# A helical minibinder against a Caudoviricetes hydrolase

The starting design was a helical minibinder of 64 residues, with its first two helices laid against a hydrolase from Caudoviricetes.

Target sequence: MATLIDYTQIAIPDDPAKLGLTYIAGPMTLVGPPTWNYPAFDDMANRLRAVGIPVISPHELHPASEDTPWDWYLRRDLTQLVKCSRIVMLKDWHLSRGARLEHEVAMSLEMDVYYPHDYASLGI

Starting design: NRKREVKSNAIQAKETLASGDKELIKEFKEATEEILEEYKEAGQEELYEAYMGLYKEFMEELNQ

Predicted complex (target, then binder):
Amino acid sequence: MATLIDYTQIAIPDDPAKLGLTYIAGPMTLVGPPTWNYPAFDDMANRLRAVGIPVISPHELHPASEDTPWDWYLRRDLTQLVKCSRIVMLKDWHLSRGARLEHEVAMSLEMDVYYPHDYASLGI
Amino acid sequence: NRKREVKSNAIQAKETLASGDKELIKEFKEATEEILEEYKEAGQEELYEAYMGLYKEFMEELNQ
């Protein structure tokens, strides 16, 4: 179970590139309990932070629950996504409708997008 | 950018087939079919053709 972080103190920046915040997207509900794919999200967050890249990640934003509606998660996740200038796509991201949606938003916001074959360019 | 997206998914297609994981293979197939329908409905012809190529190669290898 991931440690929860309150990201609400970070405002939507006028120039997201100055903050350099990185969002992590990938399958969570597709994997489901018991892990919700949290180890993959934790591993990525740790790797990014180790090279000095600041991270906002949905696995640290709210606990996963089968009882919480998907649109509740999406509203909260999108609110944080729009603060970021970079998105990192986890393995199997295209299997997740939520991750595909976040990817399309990131493309529309002209965020820097990184796929598993691109990780070396970030030093991770 | 969109070429890098397709490249990422093509690599994952090969890894998925190599895994022998029947449930993952089924999920990958179904997700790619969803992507194709989404791009067709959106009129994104170039992306549709790229994912159709990926899909055809995936299905050819799956049926061997």

Every structure and every effect on binding here came from a prediction model's assessment of the interface, and none was measured.

The binder's first helix ran across target W93, H94, H103 and Y115, with salt bridges to target E104 and D118. Its second helix covered target H94 and L95 and brought two glutamates to target R100. Each candidate was made from the running best, initially this design, and compared with it.

## Polar contacts along the two helices

The first candidate carried E15Y, at a first-helix glutamate that only grazed target K91. Predicted engagement of the target waned sharply. The model could no longer place the binder reliably, an effect that the faint original contact did not explain.

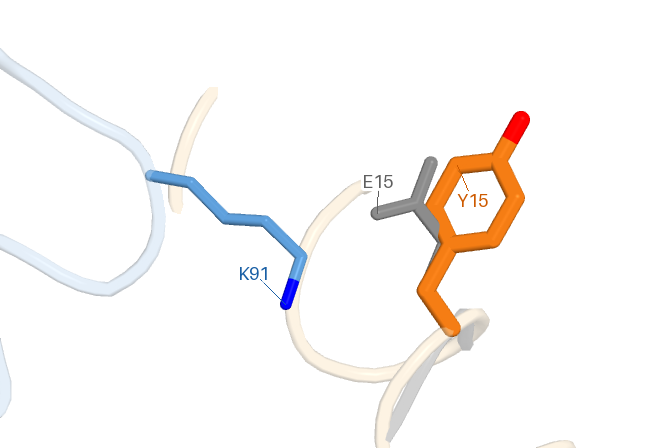
E15Y is laid onto the earlier pose near target K91, with the old side chain gray, the new one orange and the target residue blue. Dashes in these pictures mark polar contacts in a single prediction; the text follows the consensus of the predictions, so the two can differ.

The next paired Q12N with E34N. Binder Q12 had brushed target K91 through H94, while E34, on the second helix, formed a salt bridge with target R100. When it came to this pair, modelled binding got worse. N12 hydrogen-bonded to target D92, but N34 found no lasting partner. Removing a negative charge near the arginine may have contributed, though neither substitution was tested alone.

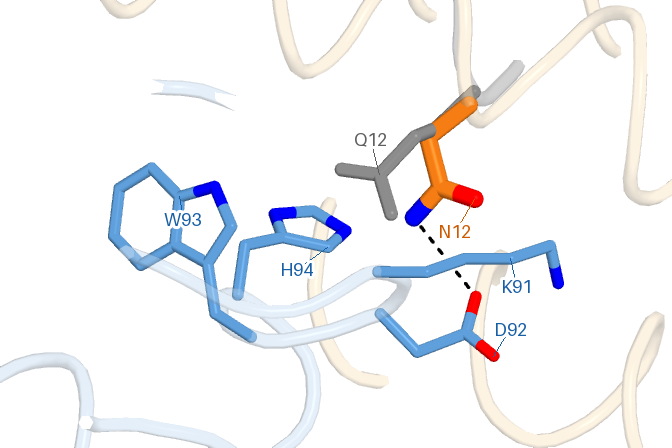
Q12N is shown with target K91, D92, W93 and H94.

R4I replaced a first-helix arginine that hydrogen-bonded to the backbone of target V113, lay against Y115 and formed a salt bridge with D118. Engineered into the running best, it loosened predicted binding. No dependable pose emerged. Isoleucine probably lacked both the reach and the charge to engage the target's aspartate.

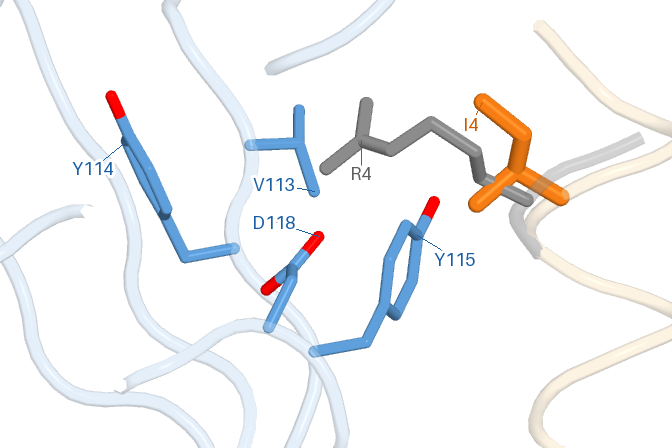
R4I appears beside target V113, Y114, Y115 and D118.

## The aromatic patch and its flanks

E5W and F28G came together. Binder E5 had rested on target W93, H103 and Y115, close to the like charge of E104, and binder F28, on the second helix, had covered target H94 and L95. Per the model, binding moved far downward. The binder's placement became uncertain. Tryptophan may have crowded the patch, or glycine may have cost packing and helix stability.

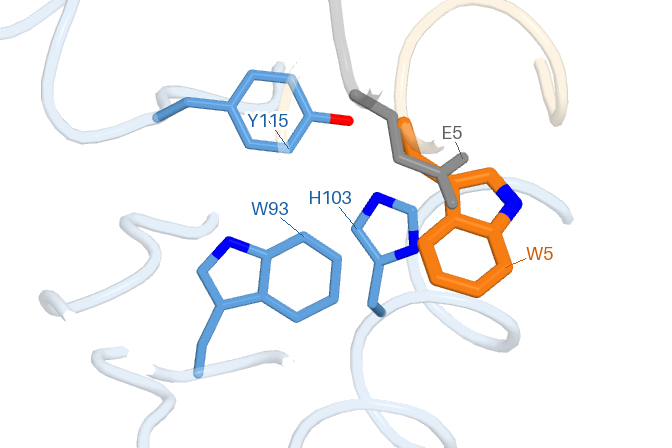
E5W is drawn with target W93, H103 and Y115.

E5M changed only the glutamate on that aromatic patch. The predicted outcome for engagement was a loss. M5 touched the same three target rings, so the contacts offered little explanation, although the site may have preferred a polar tip.

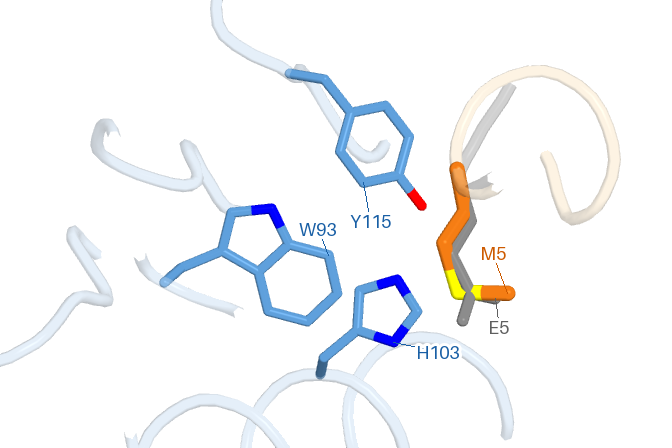
E5M is shown with target W93, H103 and Y115.

E34D shortened a second-helix acid that paired with target R100. When it was introduced, computed binding was left essentially unchanged, and it was not kept. D34 scarcely reached the arginine, while binder Q12 gained packing and a backbone hydrogen bond with target D92. Either those contacts compensated, or a nearby negative charge sufficed without a close salt bridge.

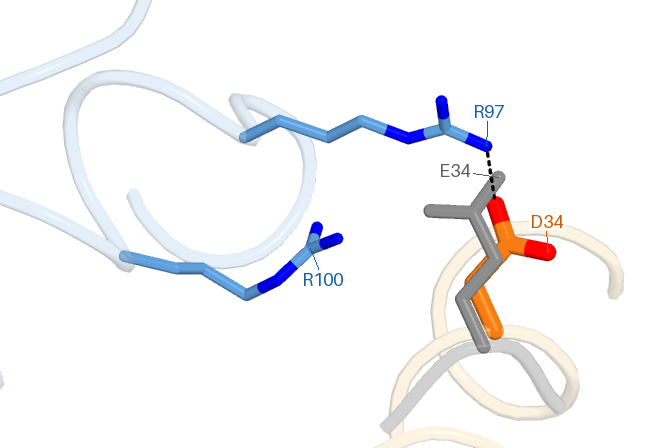
E34D appears with target R97 and R100.

E5S put a small polar residue where glutamate had met target W93, H103 and Y115. Modelled engagement fell steeply. The complex had no trustworthy arrangement, perhaps because serine was too short to span the rings.

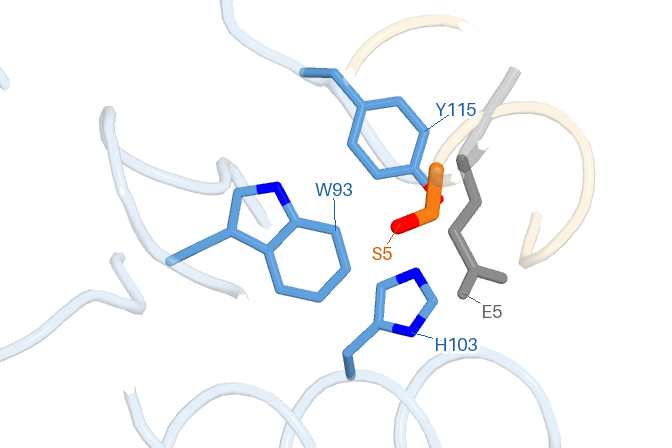
E5S is laid onto the earlier pose beside target W93, H103 and Y115.

R4K exchanged the arginine contacting target V113, Y115 and D118 for another long, basic residue. Here, predicted binding stayed about where it was, and the running best retained R4. K4 lost the backbone hydrogen bond but kept the packing and salt bridge. Read alongside R4I, this suggested that reach and positive charge mattered more than that hydrogen bond.

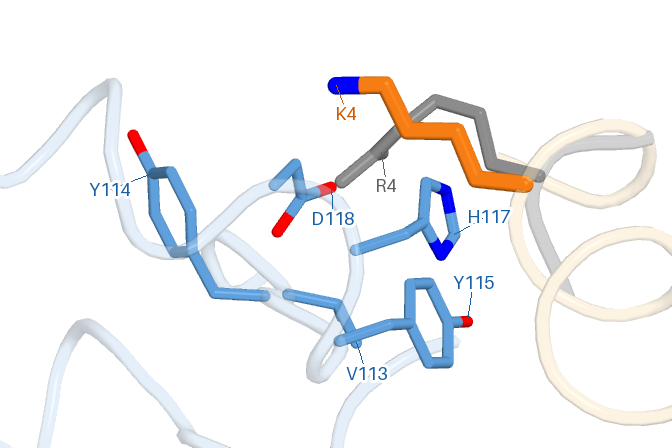
R4K is shown with target V113, Y114, Y115, H117 and D118.

I11H altered a first-helix isoleucine that leaned on target H117. Built into the running best, it loosened modelled binding. H11 made only glancing contact with that histidine, suggesting that the branched hydrocarbon had fitted its ring better.

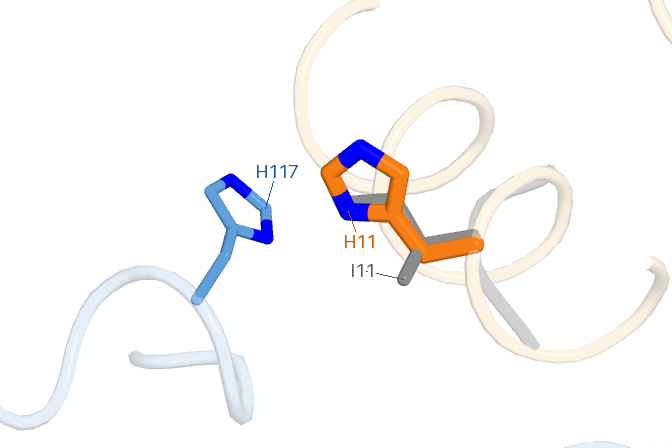
I11H is drawn beside target H117.

E5Q swapped acid for amide at the residue lying on target W93, H103 and Y115, near E104. Per the model, binding moved upward, and this candidate became the running best. Q5 kept the aromatic contacts, although binder N9 lost its hydrogen bond to target H94. Glutamine has glutamate's length and a polar tip without the charge, so it probably relieved repulsion from target E104 while preserving the fit.

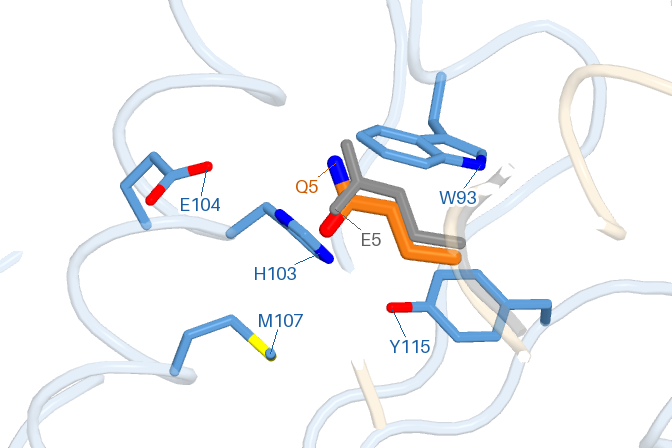
E5Q appears among target W93, H103, E104, M107 and Y115.

R2I was then combined with Q5D. Binder R2, on the first helix, had formed a salt bridge with target E104 and touched M107, while Q5 occupied the aromatic patch. The computed outcome was a large loss. The model gave no reliable pose. Plausibly, the pair removed an attraction to target E104 and restored a repulsion, but their shares could not be separated.

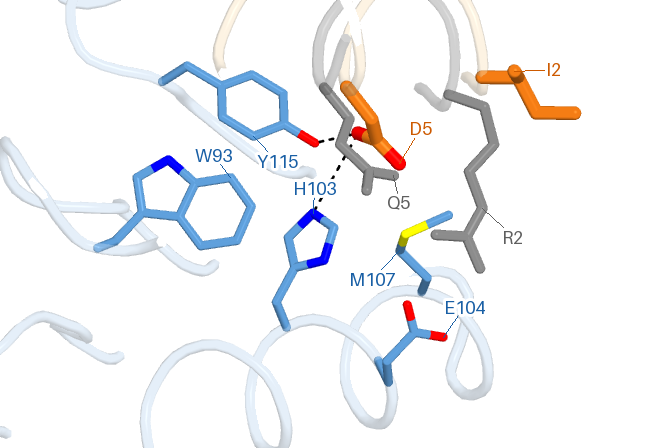
Q5D and R2I are shown with target W93, H103, E104, M107 and Y115.

Q5I and K7H replaced the glutamine on the aromatic patch and a first-helix lysine resting against target H117. When both were introduced, predicted binding was greatly weakened. The binder's position was left unresolved. Isoleucine, branched near the backbone and nonpolar, may have been a poor stand-in for glutamine, though K7H could also have been responsible.

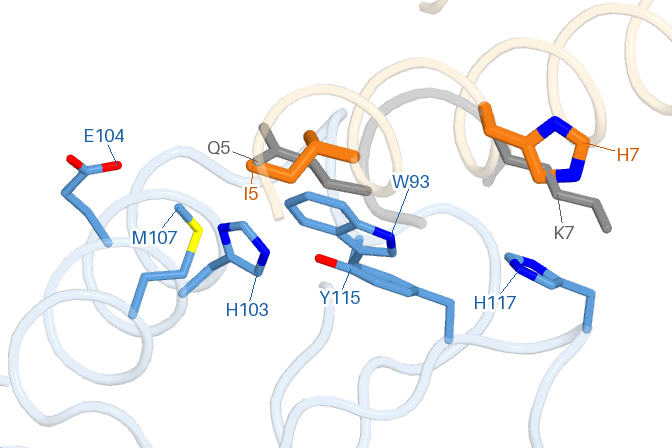
Q5I and K7H appear with target W93, H103, E104, M107, Y115 and H117.

## The binder's amino terminus and the central contacts

Another candidate joined N1Y to Q5H. Binder N1, in the opening loop, had touched target M107 and V113, and Q5 had met target W93, H103 and Y115. Predicted engagement waned. Both replacements kept those contacts, with Y1 adding a hydrogen bond to the backbone of target M111 and H5 reaching target M107. Elsewhere, binder R2 came off target M107, and binder S8 and Y39 lost hydrogen bonds to target W93 and E104, respectively. The larger rings may have gained local contacts at the expense of the wider fit.

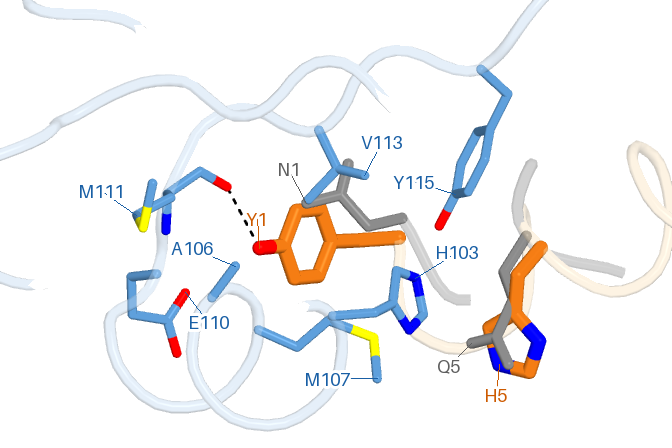
Q5H and N1Y are drawn with target residues including H103, M107, M111, V113 and Y115.

Q5L placed leucine where glutamine had lain against the three target rings. With this substitution, modelled binding got much worse. No convincing pose was found. As with methionine, the result hinted that hydrophobic packing alone did not satisfy this site.

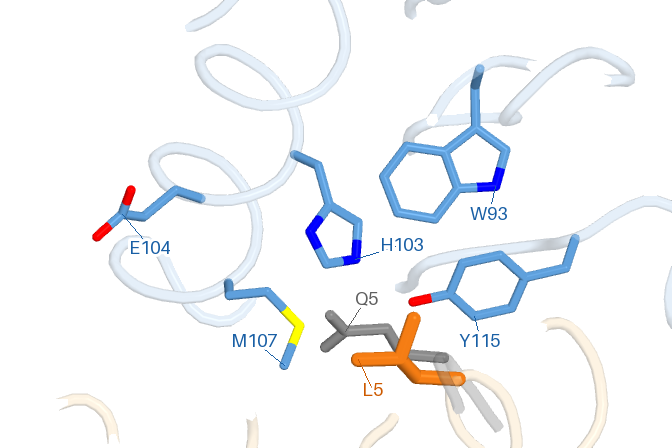
Q5L is shown among target W93, H103, E104, M107 and Y115.

N1S came with E27M. Binder N1 had contacted target M107 and V113, while E27, on the second helix, only skimmed target L30 and L95. Engineered into the running best, the pair tightened predicted binding, and both were carried forward. S1 lightly brushed target M107 and Y115, and M27 settled against target L30. Methionine probably suited that leucine better than an acid had, but neither substitution could be credited alone.

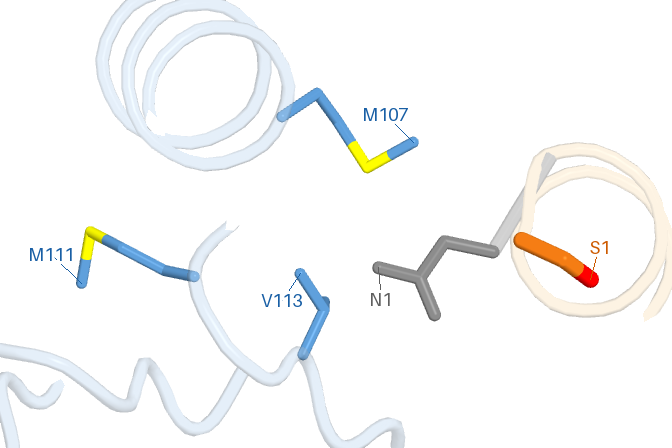
N1S appears with target M107, M111 and V113.

## Around the target's tryptophan and neighbouring histidine

Q12E added charge to a first-helix residue that by then hydrogen-bonded to target D92 and lay against D92 and H94. Per the model, binding moved neither up nor down appreciably, so Q12 stayed. E12 packed against target K91 and H94 and hydrogen-bonded to H94 and the D92 backbone. Repulsion from the nearby D92 side chain may have cancelled any benefit.

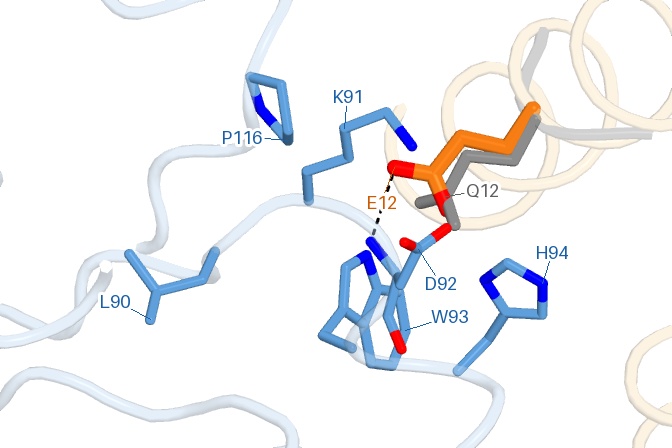
Q12E is drawn with target L90, K91, D92, W93, H94 and P116.

Q5L was tried in the background containing S1 and M27, where glutamine still contacted target W93, H103 and Y115. The predicted outcome was a heavy loss. L5 touched the same rings, but binder R2 lost its salt bridge to target E104 and its contact with M107, and binder S8 lost its hydrogen bond to target W93. Leucine apparently disturbed how the surrounding helix sat.

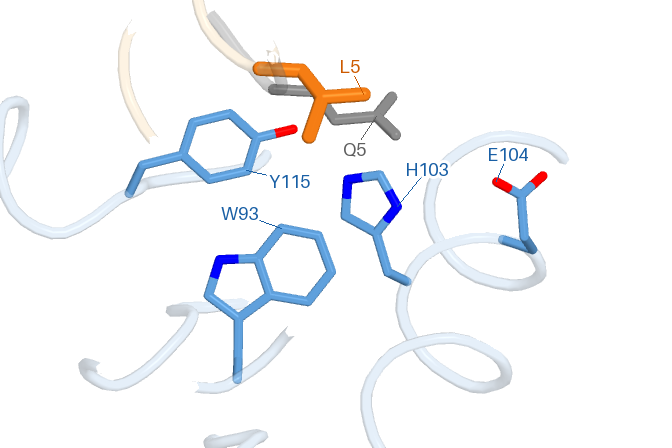
Q5L appears beside target W93, H103, E104 and Y115.

N9F replaced a first-helix asparagine that rested on target H94. When it was introduced, computed binding improved, and the substitution was kept. F9 lay against the same histidine, which also gained a hydrogen bond from Y51 on the binder's third helix. Binder F28 left target H94, and binder Y39 lost its hydrogen bond to target E104. The phenyl ring may have given the histidine a broader packing surface, though the rearrangement could also have contributed.

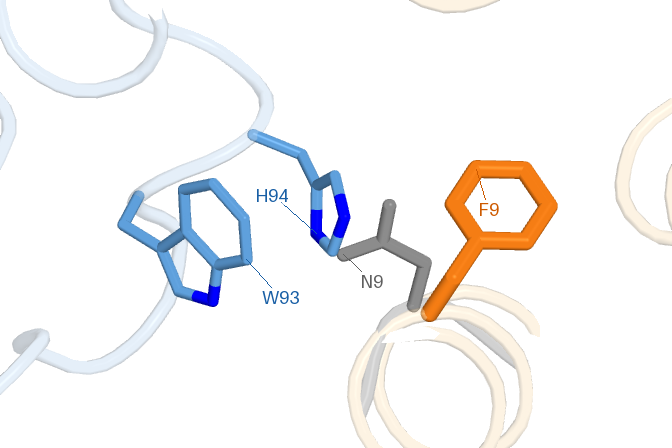
N9F is shown with target W93 and H94.

## The interface as a whole

The best design overall carried N1S, E5Q, N9F and E27M. Its predicted binding was far better than that of the start, and its interface was modelled with confidence.

Final design: SRKRQVKSFAIQAKETLASGDKELIKMFKEATEEILEEYKEAGQEELYEAYMGLYKEFMEELNQ

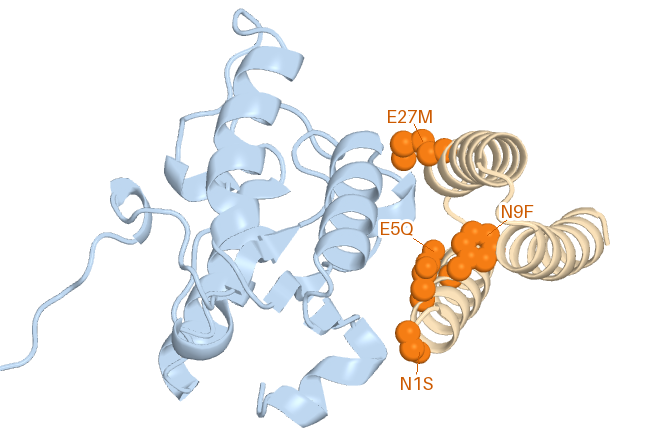
The final complex shows the target in pale blue and the binder in pale orange, with side chains that differ from the start as orange spheres.

The predictions favored a first helix centred on glutamine at binder position 5, long, polar and uncharged, against target W93, H103 and Y115. Around it, they favored arginine or lysine at position 4 for target D118, phenylalanine at 9 for target H94, and isoleucine over histidine at 11 for target H117. Position 12 accepted glutamine or glutamate. The best design also kept binder R2 paired with target E104, and binder S8 and Y51 hydrogen-bonded to target W93 and H94, although none of these was tested alone.

On the second helix, the favored design placed nonpolar M27, F28 and A31 against target L30 and L95, with M27 supported only together with S1. Binder E34, I35 and E38 met target R100, and either acid served at 34.

The predictions argued against tyrosine at binder position 15, removing the charge at 4, and putting a small or hydrophobic residue at 5, where even glutamate fell short of its neutral counterpart.